The starting design is a nanobody of 112 residues set against a DUF6527 family protein from Cytophagales.

Target sequence: MKRLRQWWNRWLVFTGQRLPSYSYQYVSDFPDARQVHTVYLLGKPGREWLVGFLCPCNCGQFIELSLLPTTKPRWKLAVHANEDTVSLRPSVWRTVGCRSHFFLTNGLIKWC

Starting design: EVQLVESGGGLVQAGGSLRLSCVASGITISRRLLAWYRQPPGNERDWVATIYRHRIFYADSVKGRFTVSRDNAKNTLYLQMNSLEPEDTATYYCWDFATDIWGQGTLVTVSS

Modelled complex:
């Protein structure tokens, strides 16, 4: 069911009938070759340390966010396994570079 | 074969210092997510600190007293423990996230 739903969503995005959404992938190290629209979760389910993804503005910057409560700033991650998507809170606000400001909610970028 | 070997534990008086070492073989520790955990007698294993590439994270209970470092040439992870308190008494383990391999541990006893 999840693989078939993922295939249909990608097909709908290809046809222009649906906005692209971010999927996620658990990793042990952030890859050097990074895929667009992919959220890399450094960790295991229930023990995630960092989140990484290419900035949605297409500037080429790789955003790395801490999930640890002992850090500042820190983000909270929600994994939506049935939809193969994630959410982050609070918003991501880059203060240098492209200065993008957005929420990632249910795999979709909501610009601020 | 991946192995992690801790050393440097021992008996120390409160207020004292120890430096723990974790020598790795079968992996190269640069860039890897590595962590220190401790298990107080009769208790669960508690997270102490994590290092991933240039990022280091500490548990609140040890911030300002413990410092993680590594020596890539010696393939060794260090835990410098200062201002030790009796509640720091535990067996200390190093852990490699990618392989999920633990060392055998080194006992630290802090006397009052």
């Amino acid at each position: 069911m999840k693989r078939l739903r993922q295939w249909w969503n990608r097909w709908l995005v290809f046809t222009g009938q649906r906005l692209p959404s971010y999927s996620y992938q658990y990793v042990s190290d952030f890859p050097d070759a990074r895929q667009v629209h992919t959220v890399y979760l450094l960790g295991k389910p229930g023990r995630e340390w960092l989140v990484g993804f290419l900035c949605p503005c297409n500037c080429g910057q790789f955003i790395e966010l801490s999930l640890l409560p002992t850090t500042k700033p820190r983000w909270k991650l929600a994994v939506h396994a049935n939809e193969d998507t994630v959410s982050l809170r609070p918003s991501v606000w880059r203060t240098v570079g492209c200065r993008s400001h957005f929420f990632l909610t249910n795999g979709l970028i909501k610009w601020c | 074969e991946v192995q992690l070997v801790e050393s440097g534990g021992g008996l120390v008086q409160a207020g004292g210092s120890l430096r723990l070492s974790c020598v790795a073989s079968g992996i190269t520790i640069s860039r890897r997510l590595l962590a220190w955990y401790r298990q107080p007698p009769g208790n669960e294993r508690d997270w102490v600190a994590t290092i991933y590439r240039h990022r280091i994270f500490y548990a609140d209970s040890v911030k300002g007293r413990f410092t993680v470092s590594r020596d890539n040439a010696k393939n060794t992870l260090y835990l410098q423990m200062n201002s030790l308190e009796p509640e720091d008494t535990a067996t200390y383990y190093c852990w490699d996230f990618a392989t999920d391999i633990w060392g055998q541990g080194t006992l630290v006893t802090v006397s009052s």

Residues are numbered sequentially along each chain, not by an antibody scheme. Every structure and every verdict on binding here comes from computation, not experiment.

The nanobody lies across a patch of strands and the loops around them. Binder R31 in CDR1 forms salt bridges with target D29 and D32, while Y52 and R53 in CDR2 also engage target D29 and the backbone of F30. In the middle, binder L33, W47, T50, Y52, R55 and F57 cover a largely hydrophobic surface made of target L42, W49, L50 and L68. Binder Y58 and K63 hydrogen-bond to target T70. From CDR3, F97 rests on target S28, G43 and K44, and D100 pairs with that same lysine. Each trial changes the incumbent, the best design so far, and is judged against it.

Trial 1, Y52->H + W95->L, is predicted to diminish binding sharply. Binder Y52 hydrogen-bonds to target D29 and the F30 backbone while lying against F30, L42 and L50, whereas W95 in CDR3 only grazes target R47 and W49. The variant cannot be placed reliably. Losing the well-connected tyrosine is the likelier cause, though the pair does not isolate it.

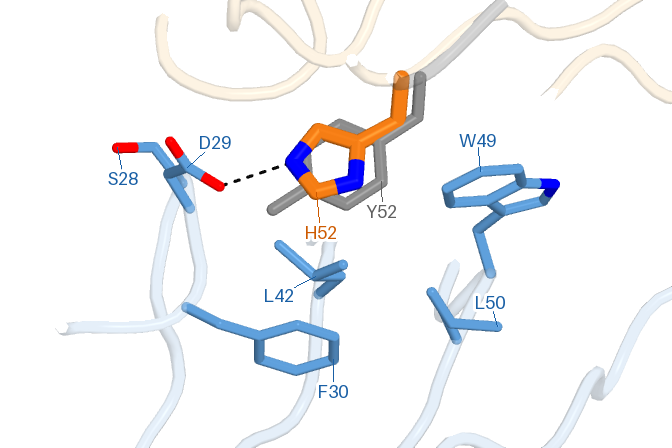
Y52->H near target D29, F30, L42 and L50, with the old side chain in gray, the new one in orange and the target's residues in blue. Each close-up shows one of several predicted models, with close polar atoms joined by dashes; the discussion ignores those that don't recur across predictions.

Trial 2 makes the single change D100->E, which is predicted to be neutral. Glutamate keeps the salt bridge to target K44 and adds some packing against it. Either acid seems to serve here, and the starting design remains the incumbent.

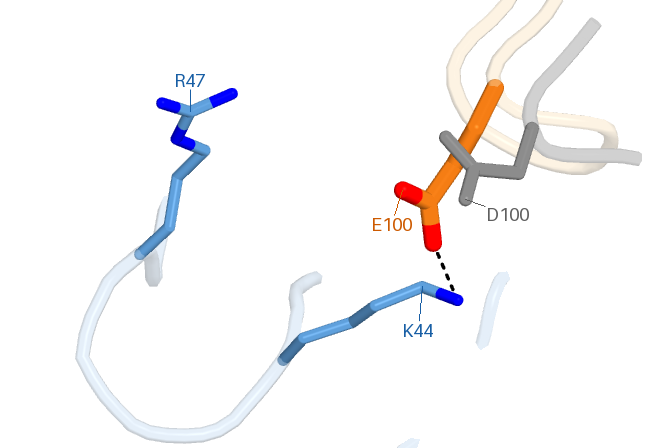
D100->E beside target K44 and R47.

With F97->I + D100->Y, trial 3 is less likely to bind, by the model. Isoleucine touches target G43 and W49 but gives up the phenylalanine's contacts with S28 and K44. Tyrosine lies against target K44 without the charge to pair with it. Small gains elsewhere, at target D29 and T70, apparently do not compensate.

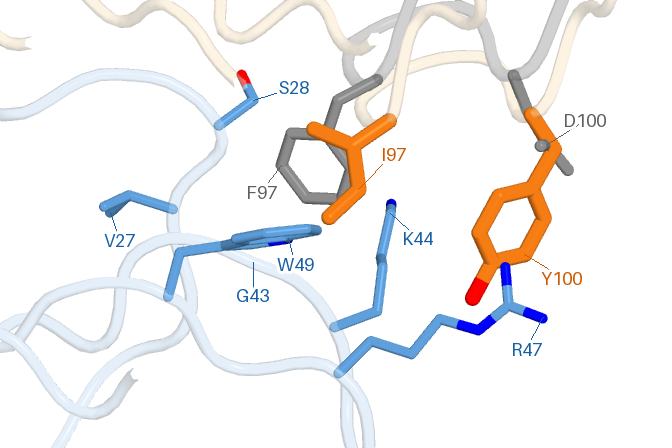
F97->I + D100->Y with target S28, G43, K44 and W49.

In trial 4, R31->M + Y52->P is predicted to be severely harmful. No dependable pose emerges. Methionine cannot replace the arginine's salt bridges to target D29 and D32, and proline lacks the tyrosine's reach and hydroxyl while constraining the CDR2 backbone. Either loss could be enough.

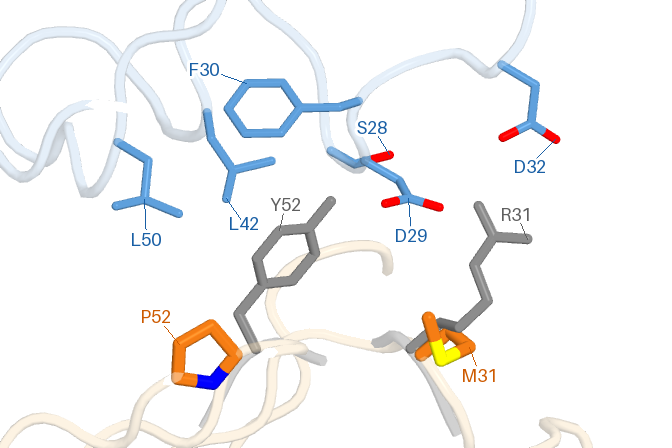
R31->M + Y52->P laid onto the earlier design's pose, near target D29, F30, D32 and L42.

Trial 5 changes two CDR2 residues, R55->L + F57->Y, and is predicted to be deleterious. Leucine still meets target L50, and tyrosine keeps the ring's contacts with target L50, L68 and T71 while adding S66. A few other contacts appear, but binder Y58 loses its backbone hydrogen bond to target T70. That may reflect a small, costly shift of the binder.

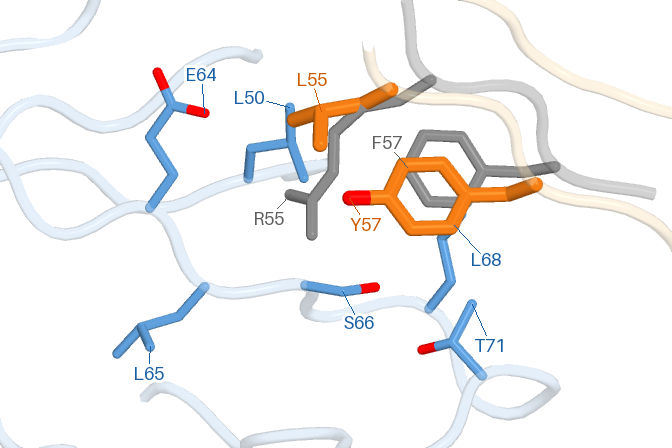
R55->L + F57->Y against target L50, S66, L68 and T71.

L33->D + R53->Q, in trial 6, is predicted to diminish binding greatly. The model finds no convincing placement. Aspartate puts a charge where binder L33 sits against target L42 and W49, and glutamine forfeits the salt bridge to target D29. Removing the arginine also ends its proximity to the like-charged target R34, but any relief seems outweighed.

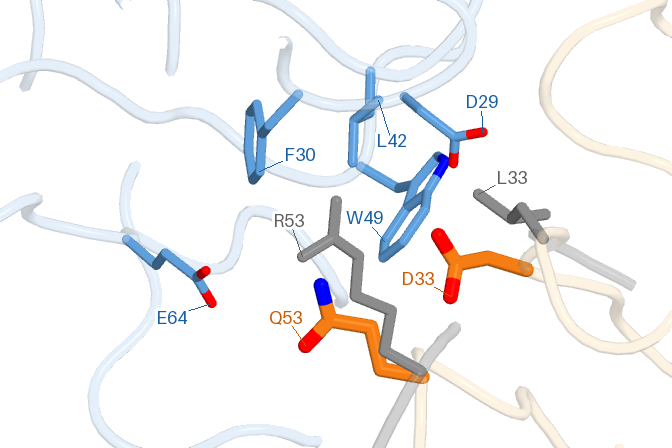
L33->D + R53->Q near target D29, F30, L42 and W49.

Trial 7 brings R55->V + F57->L and is far less likely to bind, by the model. Both new side chains are hydrophobic, but both are smaller than those they replace, and the pose becomes uncertain. They plausibly leave too little material over target L50, L68 and T71.

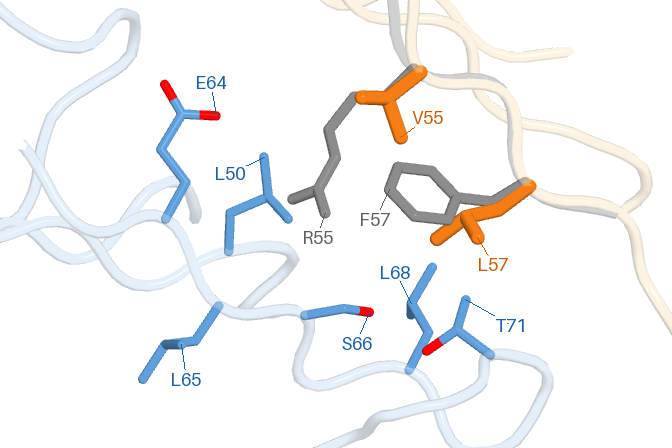
R55->V + F57->L laid onto the earlier design's pose, by target L50, L68 and T71.

For trial 8, Y52->F + F57->P is predicted to be highly deleterious. Phenylalanine keeps the ring at binder position 52 but loses the hydroxyl available to target D29 and the F30 backbone. Proline removes the ring that covers target L50 and L68 and may distort the binder's strand. With no trustworthy pose and two changes, the hydroxyl's own worth stays unknown.

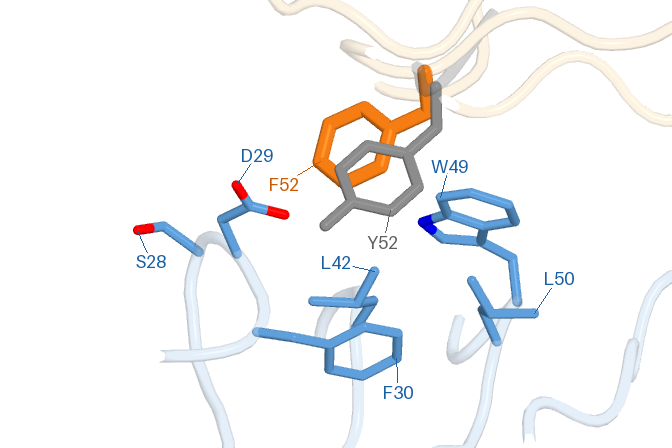
Y52->F among target D29, F30, L42 and L50.

Trial 9 alters CDR1 with R31->L + L33->W, which is predicted to be very harmful. The variant has no settled position on the target. Leucine offers nothing to the acidic pair of target D29 and D32, and tryptophan may be too bulky for the space beside target L42 and W49.

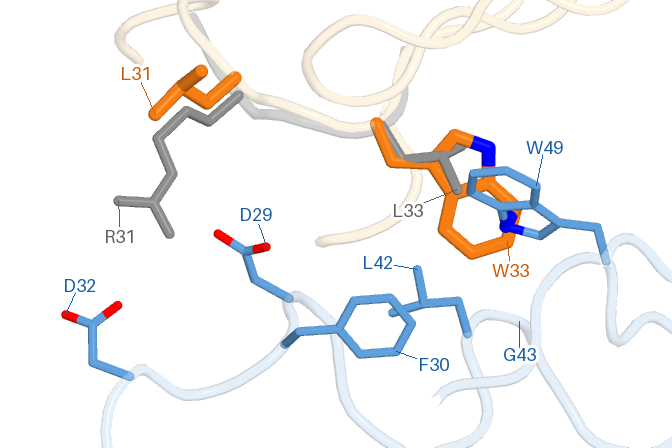
R31->L + L33->W near target D29, D32, L42 and W49.

In trial 10, T50->A is predicted to boost binding. Alanine in CDR2 touches target W49 as threonine did. Binder W95 now also packs against that tryptophan and binder D60 meets target T70, although binder L33 slips off target L42. A smaller side chain without a hydroxyl may let the surrounding residues settle more closely around the indole. This variant becomes the incumbent.

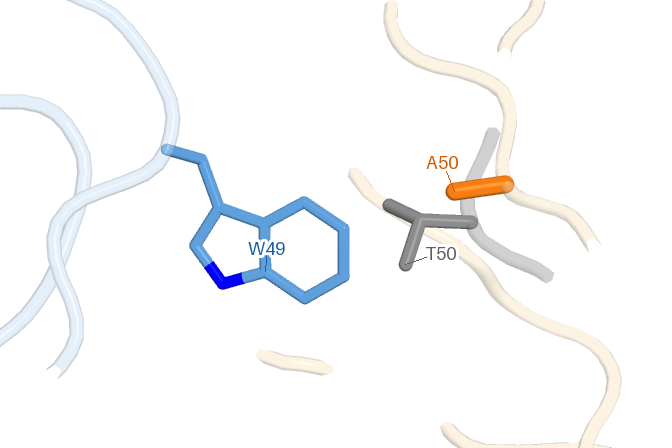
T50->A beside target W49.

R31->S, alone in trial 11, is predicted to diminish binding sharply. Arginine bridges target D29 and D32, while serine holds no lasting contact with the target. This isolates the position and suggests that the acidic loop needs a long, positively charged partner. It may also account for much of the loss in trials 4 and 9.

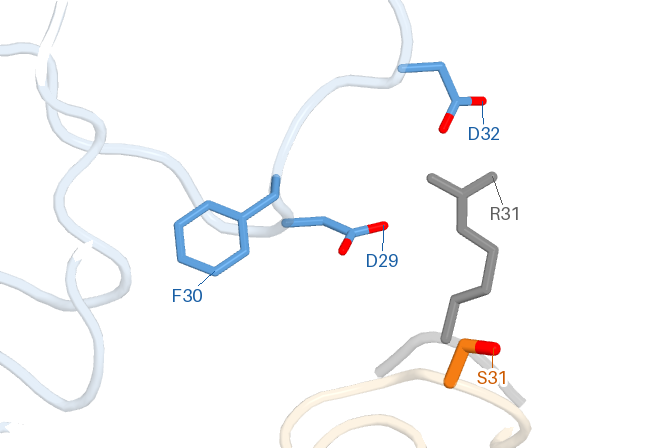
R31->S facing target D29, F30 and D32.

Trial 12, L33->M + Y52->W, is much less likely to bind, by the model. No reliable complex results. Methionine is a mild substitute for the leucine against target W49, but tryptophan is wider than tyrosine and cannot present the same hydroxyl to target D29 and F30. Position 52 is the stronger suspect, without being singled out.

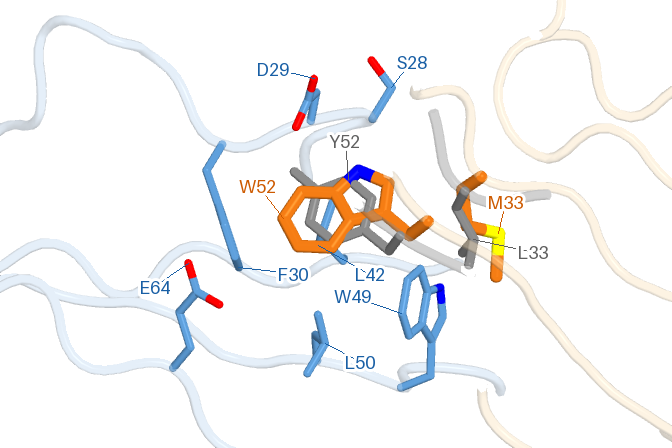
L33->M + Y52->W near target D29, F30, L42, W49 and L50.

The pair in trial 13, R55->K + F57->W, is predicted to be harmful. In the incumbent, binder R55 lies on target L50 and has also picked up a salt bridge with target E64. Lysine keeps both, and tryptophan meets the same target L50, L68 and T71 as phenylalanine. The contacts do not explain the decline.

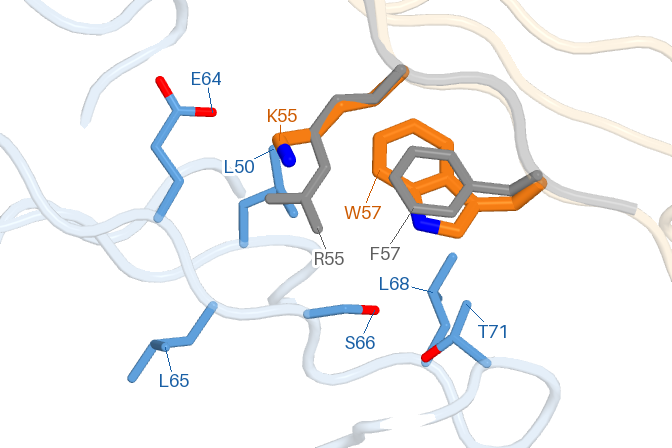
R55->K + F57->W against target L50, E64, L68 and T71.

Trial 14 combines R55->L + F97->Y and is predicted to be strongly deleterious. Leucine stays on target L50 but loses the salt bridge to E64. Tyrosine gains hydrogen bonds to the backbone of target G43 and K44 while leaving S28. New hydrogen bonds therefore do not guarantee a better prediction, and the contacts leave the size of this drop unexplained.

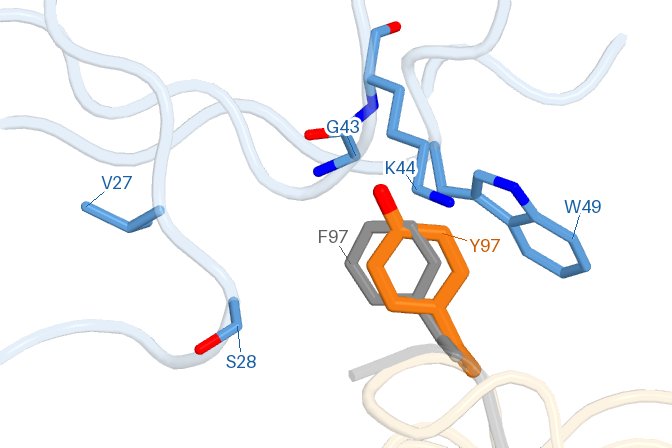
F97->Y with target S28, G43 and K44.

In trial 15, F57->L + F97->R is predicted to diminish binding greatly. As in trial 7, a design with leucine at binder position 57 cannot be docked with confidence. Besides the lost ring over target L50 and L68, the new arginine brings positive charge near target K44 and R47, where repulsion may add to the cost.

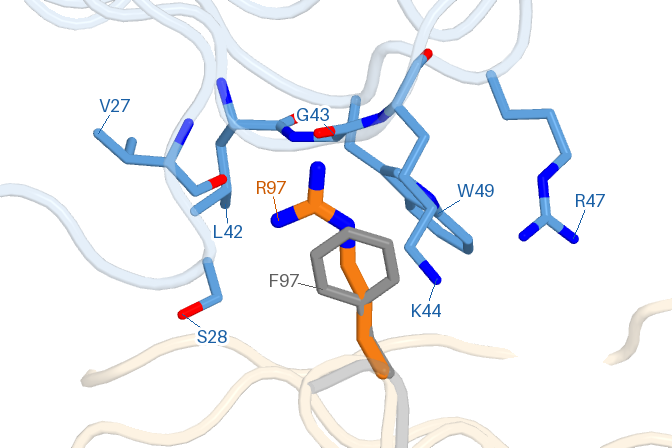
F97->R laid onto the earlier design's pose, near target S28, K44, R47 and W49.

Trial 16, R55->F + D100->E, is predicted to be beneficial. Phenylalanine trades the salt bridge with target E64 for packing against both E64 and L50, so a charge is not required there. Binder D100 has no stable contact in the incumbent, whereas the longer glutamate reaches both target K44 and R47. Binder F57 also gains target W49 as binder W95 loses it. The neutral result of trial 2 points toward the new ring, but that trial used an earlier design, so credit remains shared. Both changes enter the incumbent.

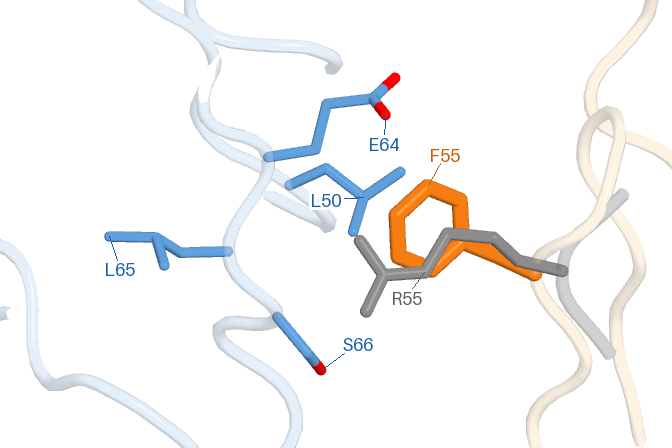
R55->F against target L50 and E64.

With F57->V, trial 17 is far less likely to bind, by the model. Valine retains target L68 and T71 but no longer reaches W49 or L50. Binder W47 also loses target L68, and binder K63 loses its packing on target T70. The phenyl ring appears to join the strand surface to the neighbouring loop in a way a short side chain cannot.

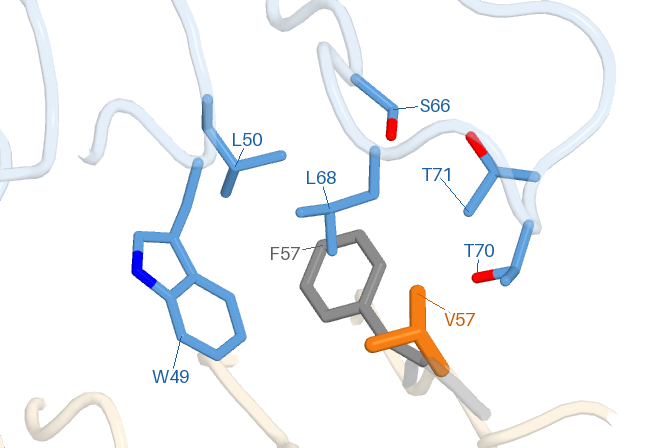
F57->V among target W49, L50, L68, T70 and T71.

Y58->S + F97->Q, in trial 18, is predicted to be helpful. Serine in CDR2 keeps the hydrogen bond to target T70, which runs through the binder's backbone and needs no ring. Glutamine replaces packing on target S28, G43 and K44 with a hydrogen bond to S28, perhaps suiting this polar edge. Binder W95 regains target W49, while binder F57 loses it and binder E100 loses its salt bridge to target K44. Neither change is tested alone, and both carry forward into the new incumbent.

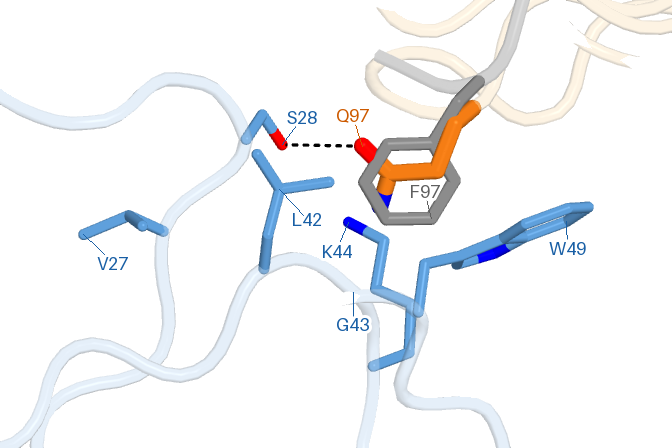
F97->Q near target S28, G43, K44 and W49.

Trial 19 applies R31->N + W95->V and is predicted to diminish binding. Asparagine only brushes target D29, where arginine paired with D29 and D32 and hydrogen-bonded to the F30 backbone. Valine loses the tryptophan's hold on target W49, and binder R53 lets go of the F30 backbone too. The direction agrees with trial 11, although the contacts do not show why this loss is milder.

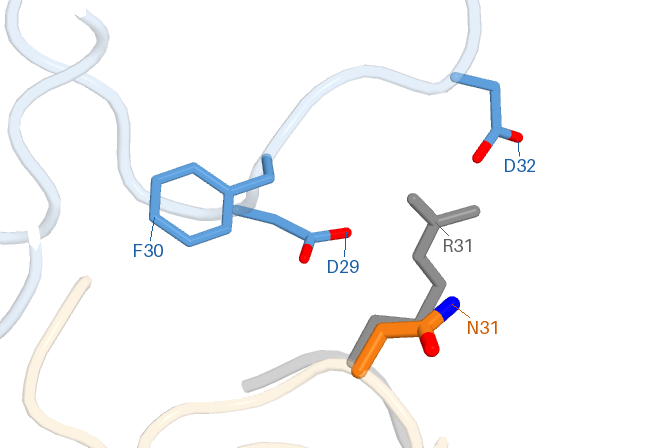
R31->N facing target D29, F30 and D32.

The best design overall is that of trial 18, carrying T50->A + R55->F + Y58->S + F97->Q + D100->E. It is predicted to bind far better than the start, and its interface is modelled with confidence.

Final design: EVQLVESGGGLVQAGGSLRLSCVASGITISRRLLAWYRQPPGNERDWVAAIYRHFIFSADSVKGRFTVSRDNAKNTLYLQMNSLEPEDTATYYCWDQATEIWGQGTLVTVSS

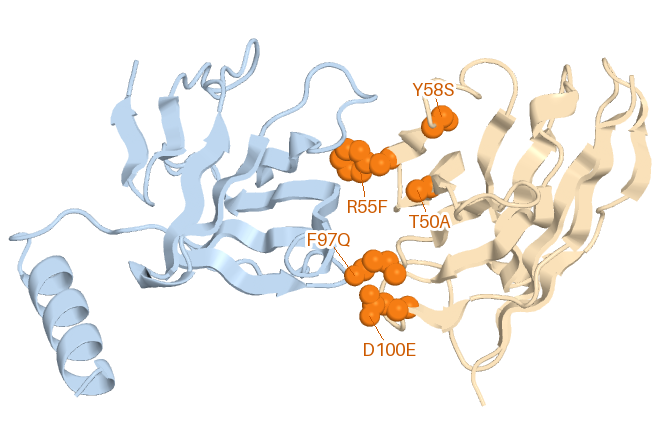
The whole final complex, with the target in pale blue, the binder in pale orange and the side chains that differ from the start as orange spheres.

The predictions favor a binder that meets the target's D29, F30 and D32 loop with positive charge and hydrogen-bond donors. Arginine at binder position 31 has the clearest support. Y52 and R53 are also worth keeping, since every design that replaces either fares far worse, though always alongside a second change.

Over target L42, W49, L50 and L68, the predictions favor closely fitted hydrophobic side chains: leucine at binder position 33, a small alanine at 50 and phenylalanine at 57, with W47 and W95 retained. Phenylalanine at 55 and glutamate at 100, the latter facing target K44 and R47, are favored as a pair. So are serine at 58, whose backbone holds target T70, and glutamine at 97, which reaches target S28.

The model argues most directly against losing the long, charged side chain at 31 or shrinking the ring at 57. Paired trials add caution about larger rings at 57, charge or bulk at 33, proline at 52 or 57, and positive charge at 97, close to the target's own basic residues.